An exposed strand edge asks for backbone hydrogen bonds in the right register, whereas nonpolar patches between helices ask for side chains of the right shape. The site considered here, on a DUF4442 domain-containing protein from Bacteroidota, presented both, bordered by charged residues, to a minibinder of 94 residues. No binding measurements enter this account; every structure and outcome is a prediction.

Target sequence: MEYNNRLNRNIEKVNKMPKLIKPWLLDKSIGKVVKFVGTAGIHFEKMTCHKVVISLQNKKKVQNHIGQIHAAATTLLAETATGMVVGMNIPDDKLPLMKDLSINFIRRSLGKQMAVAWLSEEQIDKIRNTPKGDLSVPIKVTDETGQEIIQAVMNWAWIPKK

Starting binder: SVDDEDLDEEAETMDEAYEEILSKADAADEDDNGNAVIKIKGSYSWDGFYDNFELDKDVLIKEIEAIIQELESDEDYDEEDLEALRKELKELKS

Modelled complex:
Amino acid sequence: MEYNNRLNRNIEKVNKMPKLIKPWLLDKSIGKVVKFVGTAGIHFEKMTCHKVVISLQNKKKVQNHIGQIHAAATTLLAETATGMVVGMNIPDDKLPLMKDLSINFIRRSLGKQMAVAWLSEEQIDKIRNTPKGDLSVPIKVTDETGQEIIQAVMNWAWIPKK
Amino acid sequence: SVDDEDLDEEAETMDEAYEEILSKADAADEDDNGNAVIKIKGSYSWDGFYDNFELDKDVLIKEIEAIIQELESDEDYDEEDLEALRKELKELKS
Repeated sequence: MEYNNRLNRNIEKVNKMPKLIKPWLLDKSIGKVVKFVGTAGIHFEKMTCHKVVISLQNKKKVQNHIGQIHAAATTLLAETATGMVVGMNIPDDKLPLMKDLSINFIRRSLGKQMAVAWLSEEQIDKIRNTPKGDLSVPIKVTDETGQEIIQAVMNWAWIPKK
Repeated sequence: SVDDEDLDEEAETMDEAYEEILSKADAADEDDNGNAVIKIKGSYSWDGFYDNFELDKDVLIKEIEAIIQELESDEDYDEEDLEALRKELKELKS
């Protein structure tokens, strides 16, 4: 376990399961708590303190009127990836907050989407060791051809829990 | 920087934020190049996720049972996956 917090303790319980069970258990359990994530069918590929990788299939329930993944579903994917990588580093006595986001949809998306969100060592240290603050979480979202489909600013914050 | 008053005045949970995103999906703005843009300016809390995402023994049993049920209804199910899941379930219940 890289870091002892609420999210890491639950991920460790999943990681103790047989390899065949882990992706099913993780997706299903998170999707029941965050219903839009479950409805969209977001798949959790990798969950670490430095990097989160998640994906979204181009299925009818997340499509717009022209058969592409809906902008709201891509926004959910980006927000979920960045929120989870912050969540892997949030102390138990802090409240994580999505502060604001801005997403430009710069390319038509073909097929499956994959989001990679990450944090530098400096950003991790800031989240773990300052009582409150904010930062912009780096993110890349690619389609099935490997091309980036968005440009995004994903600003996250944390404050002490009451 | 984060202002506590701004955070308290906006959406409180991920579900509320996603309803906001959905309400804007067909009305997205455009940038100078005509690209669709989605912006959310209001802060919202993720603490509801942590309050409800807890994988204790009873939750693990329930989730594994649900996965088994889904696999059993699949005509092309992998029997090795089912056997592994049933073994895990038996160990959790013991």

In the starting model, binder residues A36, I38 and I40 paired through their backbones with target F105, I103 and L101. The binder's W46, F49 and F53 covered largely nonpolar surface, and its fourth and fifth helices lay along the target stretch from M17 to K32. Each step applied one or more swaps to the incumbent, the best design up to that point.

The first step, L60->Y in the binder's fourth helix, scored below the starting design. The leucine had rested against target L25. With tyrosine, the complex could not be modelled reliably, so poor accommodation of the larger, more polar ring was only a possible explanation.

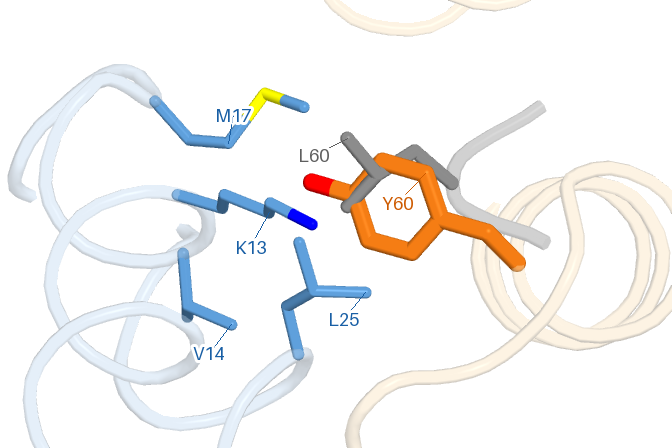
L60->Y near target K13, V14, M17 and L25, with the old side chain in gray, the new one in orange and target residues in blue. These views use one predicted model apiece and draw its polar contacts as dashes; a bond that most other predictions lack is treated as absent in the text.

D47->E/Y50->M/I67->F was computed to be strongly favorable and became the incumbent. In the binder's third helix, E47 kept the contact with target L95. M50 stayed against target R6 and P96, giving up the tyrosine's contact with L7 and replacing its hydrogen bond to the G87 backbone with simple packing. In the fourth helix, F67 reached target L20, I21 and W24, where isoleucine had met W24 and L25. A broad ring plausibly suited that nonpolar patch, but no single swap could be credited.

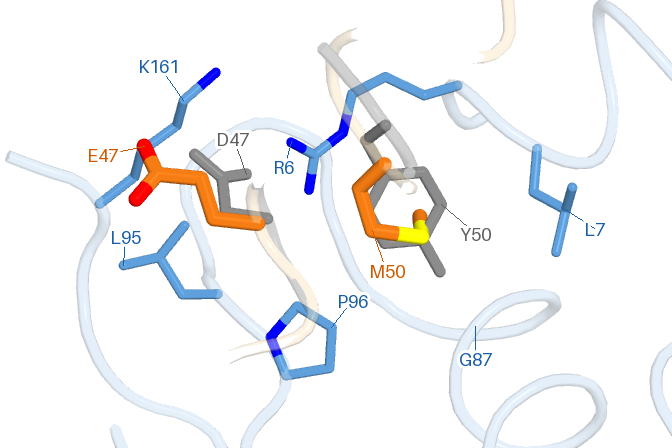
Y50->M and D47->E beside target R6, L7, G87, L95, P96 and K161.

S45->Y/M50->L/L55->E scored far below the new incumbent. Y45, replacing a loop serine that only grazed the target, reached target L95, while L50 kept target R6 and P96 but lost G87. E55 gained a salt bridge to target K13, yet the leucine's backbone hydrogen bonds to N10 and K13 disappeared, and the binder settled in a different position. The new charge pair evidently did not offset the combined disturbance.

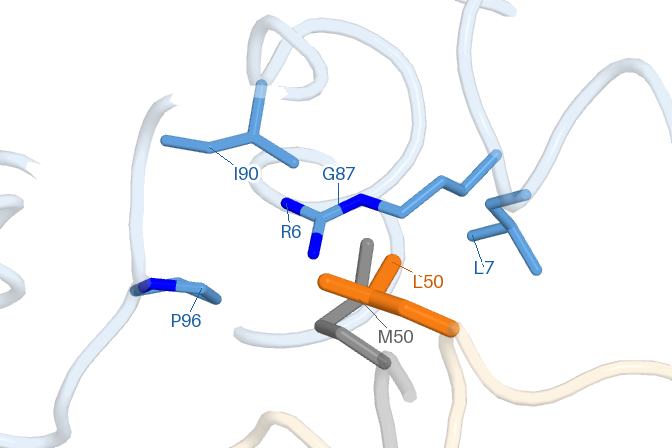
M50->L among target R6, L7, G87, I90 and P96.

The loop swap F53->M was computed to be unfavorable. Phenylalanine had spanned target L7, N10, S29 and I30; methionine preserved the backbone hydrogen bond to N10 but packed against only L7 and I30. A flexible chain probably filled this space between helices less completely than a flat ring.

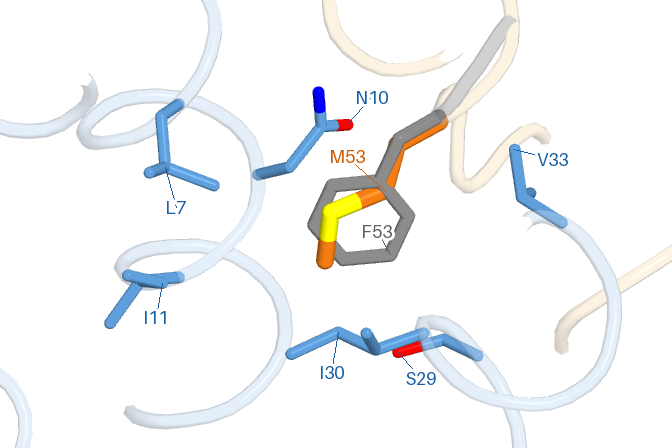
F53->M with target L7, N10, I11, S29, I30 and V33.

S43->Y scored level with the incumbent and was not retained. Like serine, the tyrosine lay against target K99 and bonded to its backbone, and it added a backbone bond to M98. This loop position appeared to work mainly through main-chain atoms, with little use for a ring.

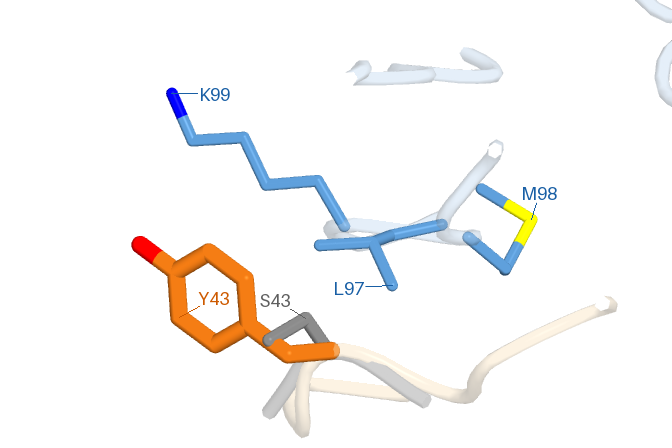
S43->Y alongside target L97, M98 and K99.

A17->F, in the binder's second helix, scored above the incumbent and was carried forward with the three earlier swaps. Alanine had touched target F36, whereas phenylalanine reached E79, M98 and L101. The ring probably filled space that a methyl group could not, covering two nonpolar side chains and part of the glutamate. Elsewhere, binder V2 gained contacts with target G133 and D134, while binder M14 lost those with T39 and A40.

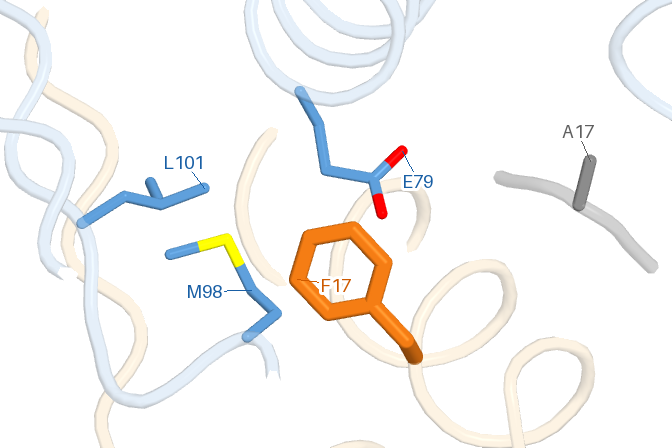
A17->F near target E79, M98 and L101, with the old binder laid onto the new pose.

For D4->E/A36->G/W46->Q, the computed effect was neutral, and the incumbent stayed. E4 maintained the salt bridge to target K132, and G36 kept the backbone bond to target F105 without alanine's packing. Q46 lost the tryptophan's contacts with target T80, G83 and M84, but still touched W156 and hydrogen-bonded to E79 and the P96 backbone. The preserved bonds may explain why so much ring surface could be spared, although compensation among the swaps was also possible.

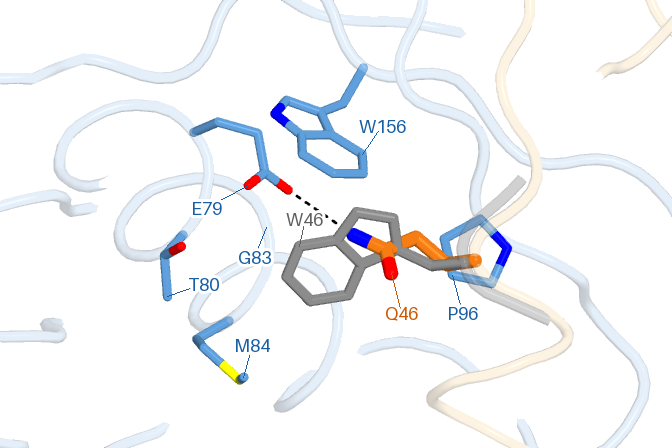
W46->Q amid target E79, T80, G83, M84, P96 and W156.

V2->I/L55->I/F67->L proved unfavorable in the calculation. I2 lost valine's hold on target G133 and D134, and L67 kept target I21 and W24 but no longer reached L20. I55 retained its backbone bonds and extended its packing from target K13 to N10, V14 and S29. The losses at binder positions 2 and 67 were the likelier causes, though neither was isolated.

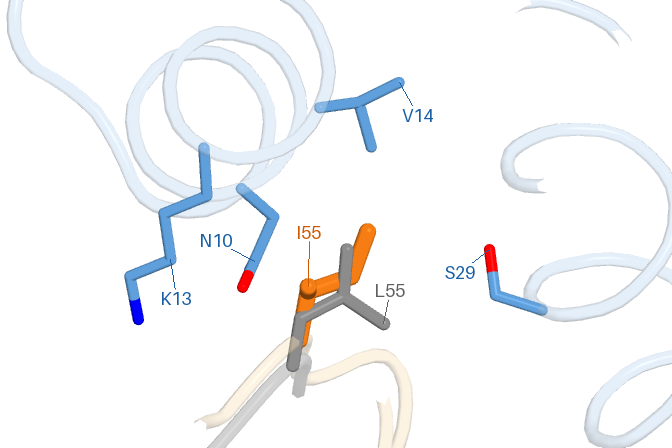
L55->I next to target N10, K13, V14 and S29.

With L22->F in the second helix, the design scored below the incumbent. Leucine had only brushed target F36 and A72. The ring made firmer contact with A72, but binder F17 lost target M98 and L101, suggesting that added bulk here displaced more useful packing nearby.

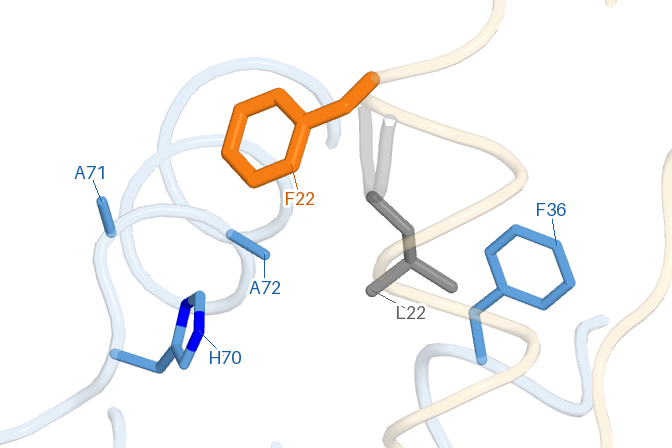
L22->F near target F36, H70, A71 and A72.

A28->V was also computed to be unfavorable. Neither residue at this loop position made lasting contact with the target. Binder F17 picked up target F36 and A73, and binder V2 came away from G133 and D134. An indirect effect of the branched side chain on the loop was conceivable, but the contacts did not establish a cause.

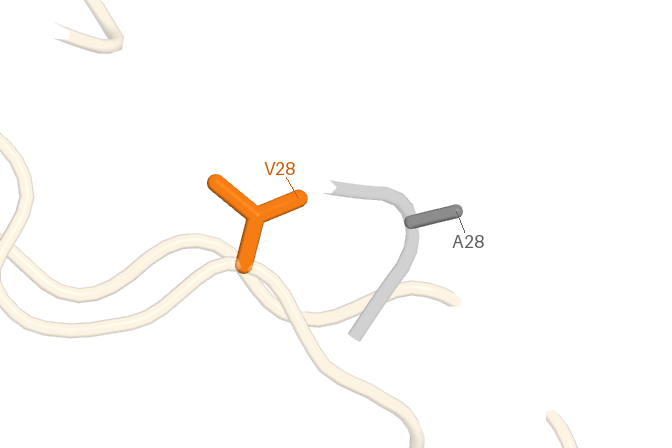
A28->V, with the old binder laid onto the new pose and no target residue close enough to be drawn.

D31->K/M50->R/A66->Q left the computed standing essentially unchanged and was set aside. K31 gave up the aspartate's hydrogen bond to target N104, while Q66 reached target W24, which alanine had scarcely met. R50 traded packing against target R6 and P96 for hydrogen bonds to R6 and the backbone of D92 and K94, but brought its positive charge near target K161. Gains and losses may have cancelled.

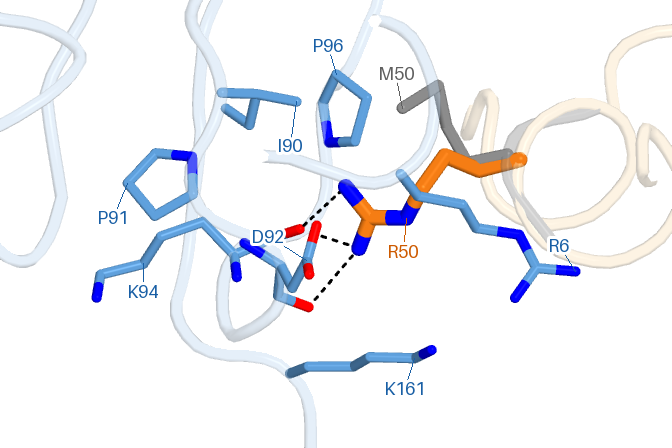
M50->R with target R6, I90, P91, D92, K94, P96 and K161.

The swap D32->G scored on a par with the incumbent and was not adopted. Neither residue engaged the target consistently, so this loop carboxylate seemed dispensable. Neighboring binder D31 lost its hydrogen bond to target N104 at no evident net cost.

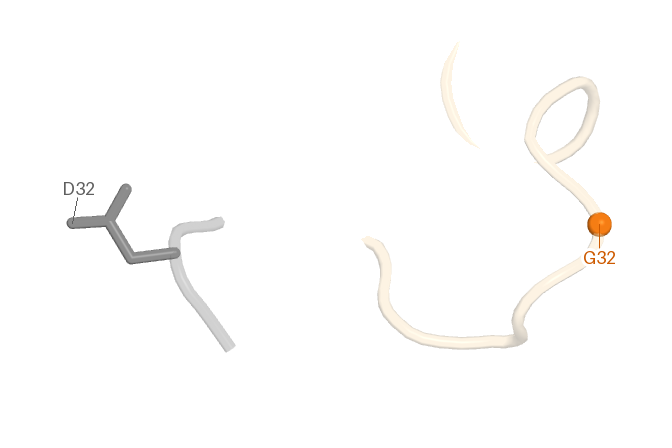
D32->G, with the old binder laid onto the new pose and no target residue near enough to appear.

Taken alone, L55->I was computed to be neutral, and leucine remained. Isoleucine preserved the backbone bonds to target N10 and K13 and added packing against N10 and S29. This supported looking to the other two swaps for the decline under V2->I/L55->I/F67->L. However, binder V2 lost its contacts here too, so their loss alone was a weak explanation for a lower score.

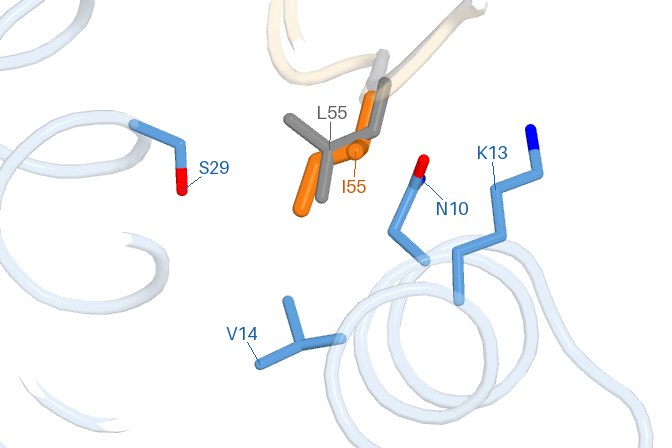
L55->I as a single swap, beside target N10, K13, V14 and S29.

Y44->L scored below the incumbent. The loop tyrosine had paired through its backbone with target M98; leucine instead packed against target E79 and bonded to it through the main chain, and the binder's placement changed. The aromatic side chain may have helped to seat this loop.

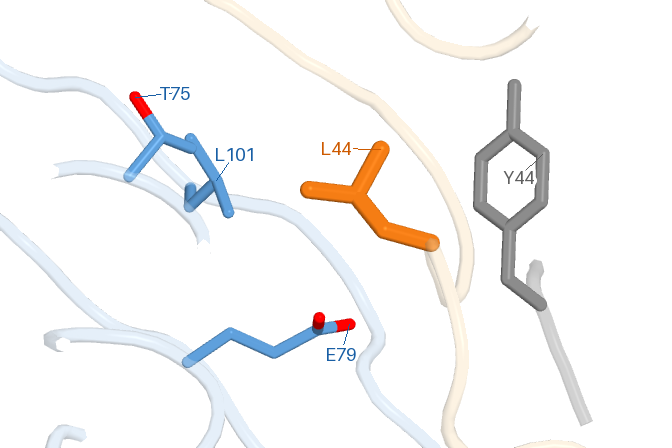
Y44->L near target T75, E79 and L101, with the old binder laid onto the new pose.

The combination L7->I/A25->G/E63->K was computed to be unfavorable. Binder I7 lost the leucine's contacts with target K132 and I159, and G25 lost the alanine's contact with target A72. K63 still lay against target W24 and L25, but the charge reversal removed the salt bridge to K32. Each swap took something away, and glycine may also have loosened the second helix, so the cost could not be apportioned.

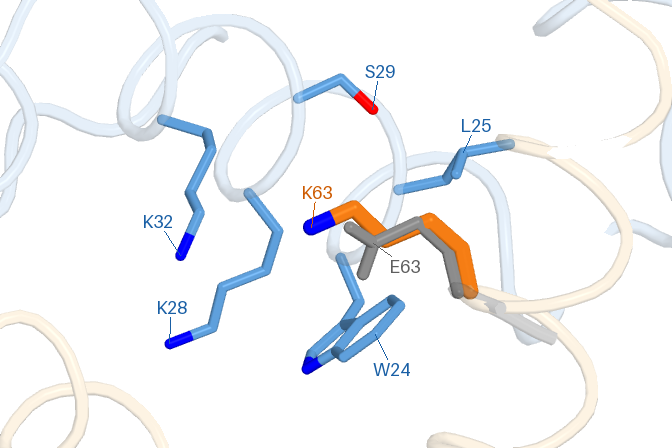
E63->K among target W24, L25, K28, S29 and K32.

A36->G/Y44->L/A84->I likewise scored below the incumbent. G36 again kept its backbone bond to target F105 without the packing, and I84 touched target P18 just as alanine had. This time L44 retained the backbone bond to target M98. Since Y44->L had been unfavorable alone, it was the leading suspect, and loss of that bond could not be a general explanation for its cost.

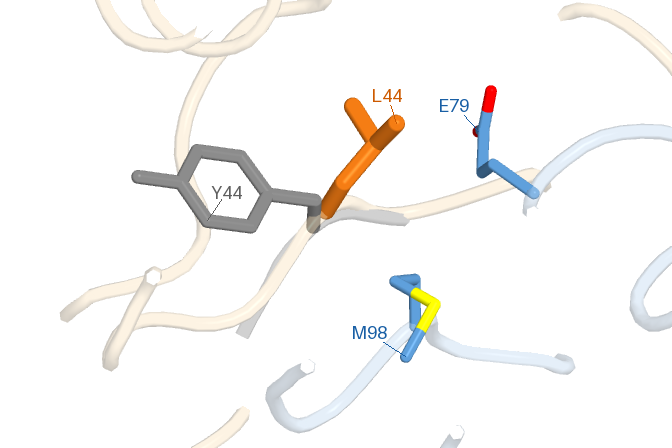
Y44->L beside target E79 and M98.

E47->D/M50->P/E70->L was computed to be strongly unfavorable. D47 lost target L95, and P50 left target R6 and P96 for I30, V33, V34 and M84 as the binder repositioned. L70, like the glutamate before it, only skimmed target W24. Proline lacks a backbone amide hydrogen and may have distorted the third helix, although it was not tested separately.

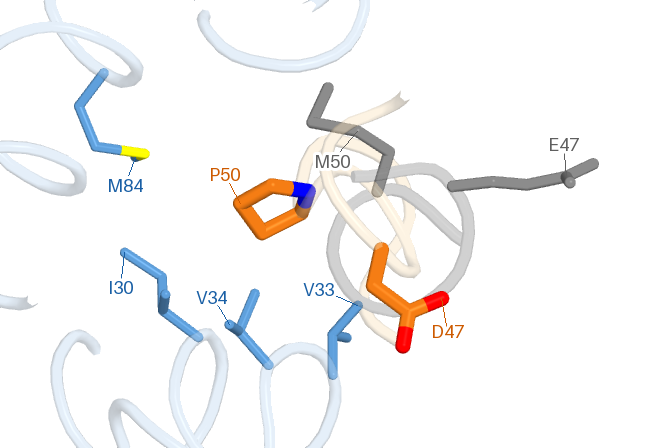
M50->P and E47->D near target I30, V33, V34 and M84, with the old binder laid onto the new pose.

F53->L/L55->V/E63->P scored far below the incumbent. L53 kept target N10 and S29 but lost the ring's contacts with L7, I30 and V33, echoing the reduced coverage by methionine. V55 preserved its backbone bonds to target N10 and K13. P63 removed the salt bridge to target K32 and put a proline in the fourth helix. Poorer filling and helix strain could both have contributed.

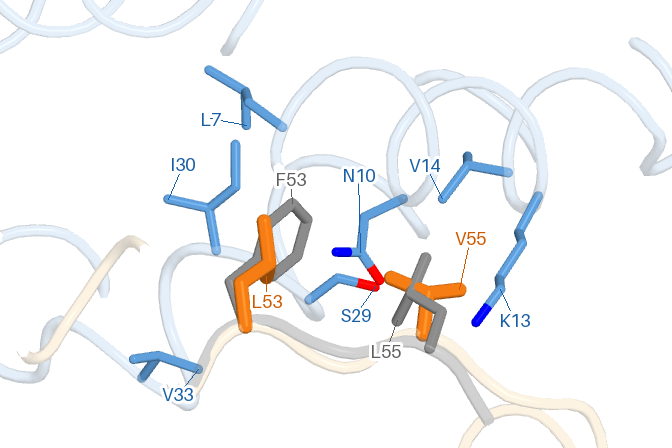
F53->L and L55->V with target L7, N10, K13, V14, S29, I30 and V33.

The best design overall therefore carried A17->F/D47->E/Y50->M/I67->F. It scored far above the start, and its interface was predicted with confidence.

Final binder: SVDDEDLDEEAETMDEFYEEILSKADAADEDDNGNAVIKIKGSYSWEGFMDNFELDKDVLIKEIEAFIQELESDEDYDEEDLEALRKELKELKS

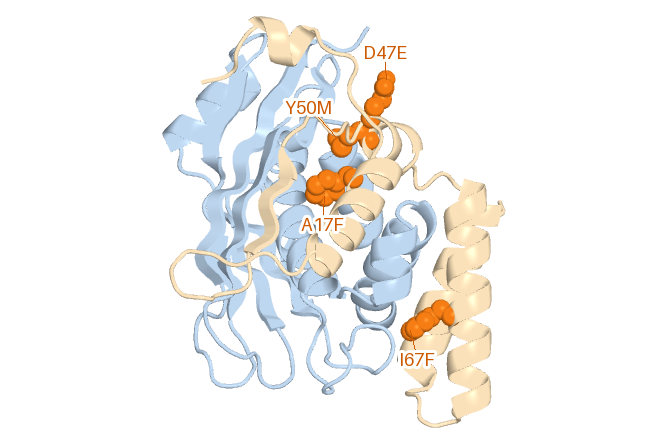
The whole final complex, with the target in pale blue, the binder in pale orange and the side chains that differ from the start as orange spheres.

For this target, the predictions favored a continuous backbone pairing supported by well-placed aromatic side chains. Binder positions 36, 38, 40, 42, 44 and 46 supplied main-chain bonds along the target from F105 to P96. Single swaps supported phenylalanine at binder position 17, against target E79, M98 and L101; phenylalanine at 53, against L7, N10, S29, I30 and V33; and tyrosine at 44. Support for binder F67 on the target's L20, I21 and W24 patch, for M50 and E47 near P96 and L95, and for an acid at 63 opposite K32 came only from combined swaps. Binder F49 occupied a nonpolar patch but was never varied, and W46 gave way to glutamine in one combination without net loss.

The predictions tolerated variation at binder positions 32 and 43, and either leucine or isoleucine at 55. They disfavored rings at 22 and 60, valine at 28, nonaromatic replacements at 44 and 53, and combinations that placed proline in a contacting helix. Extra bulk was predicted to pay where it reached available nonpolar surface, and a new contact or salt bridge was no assurance of a better design.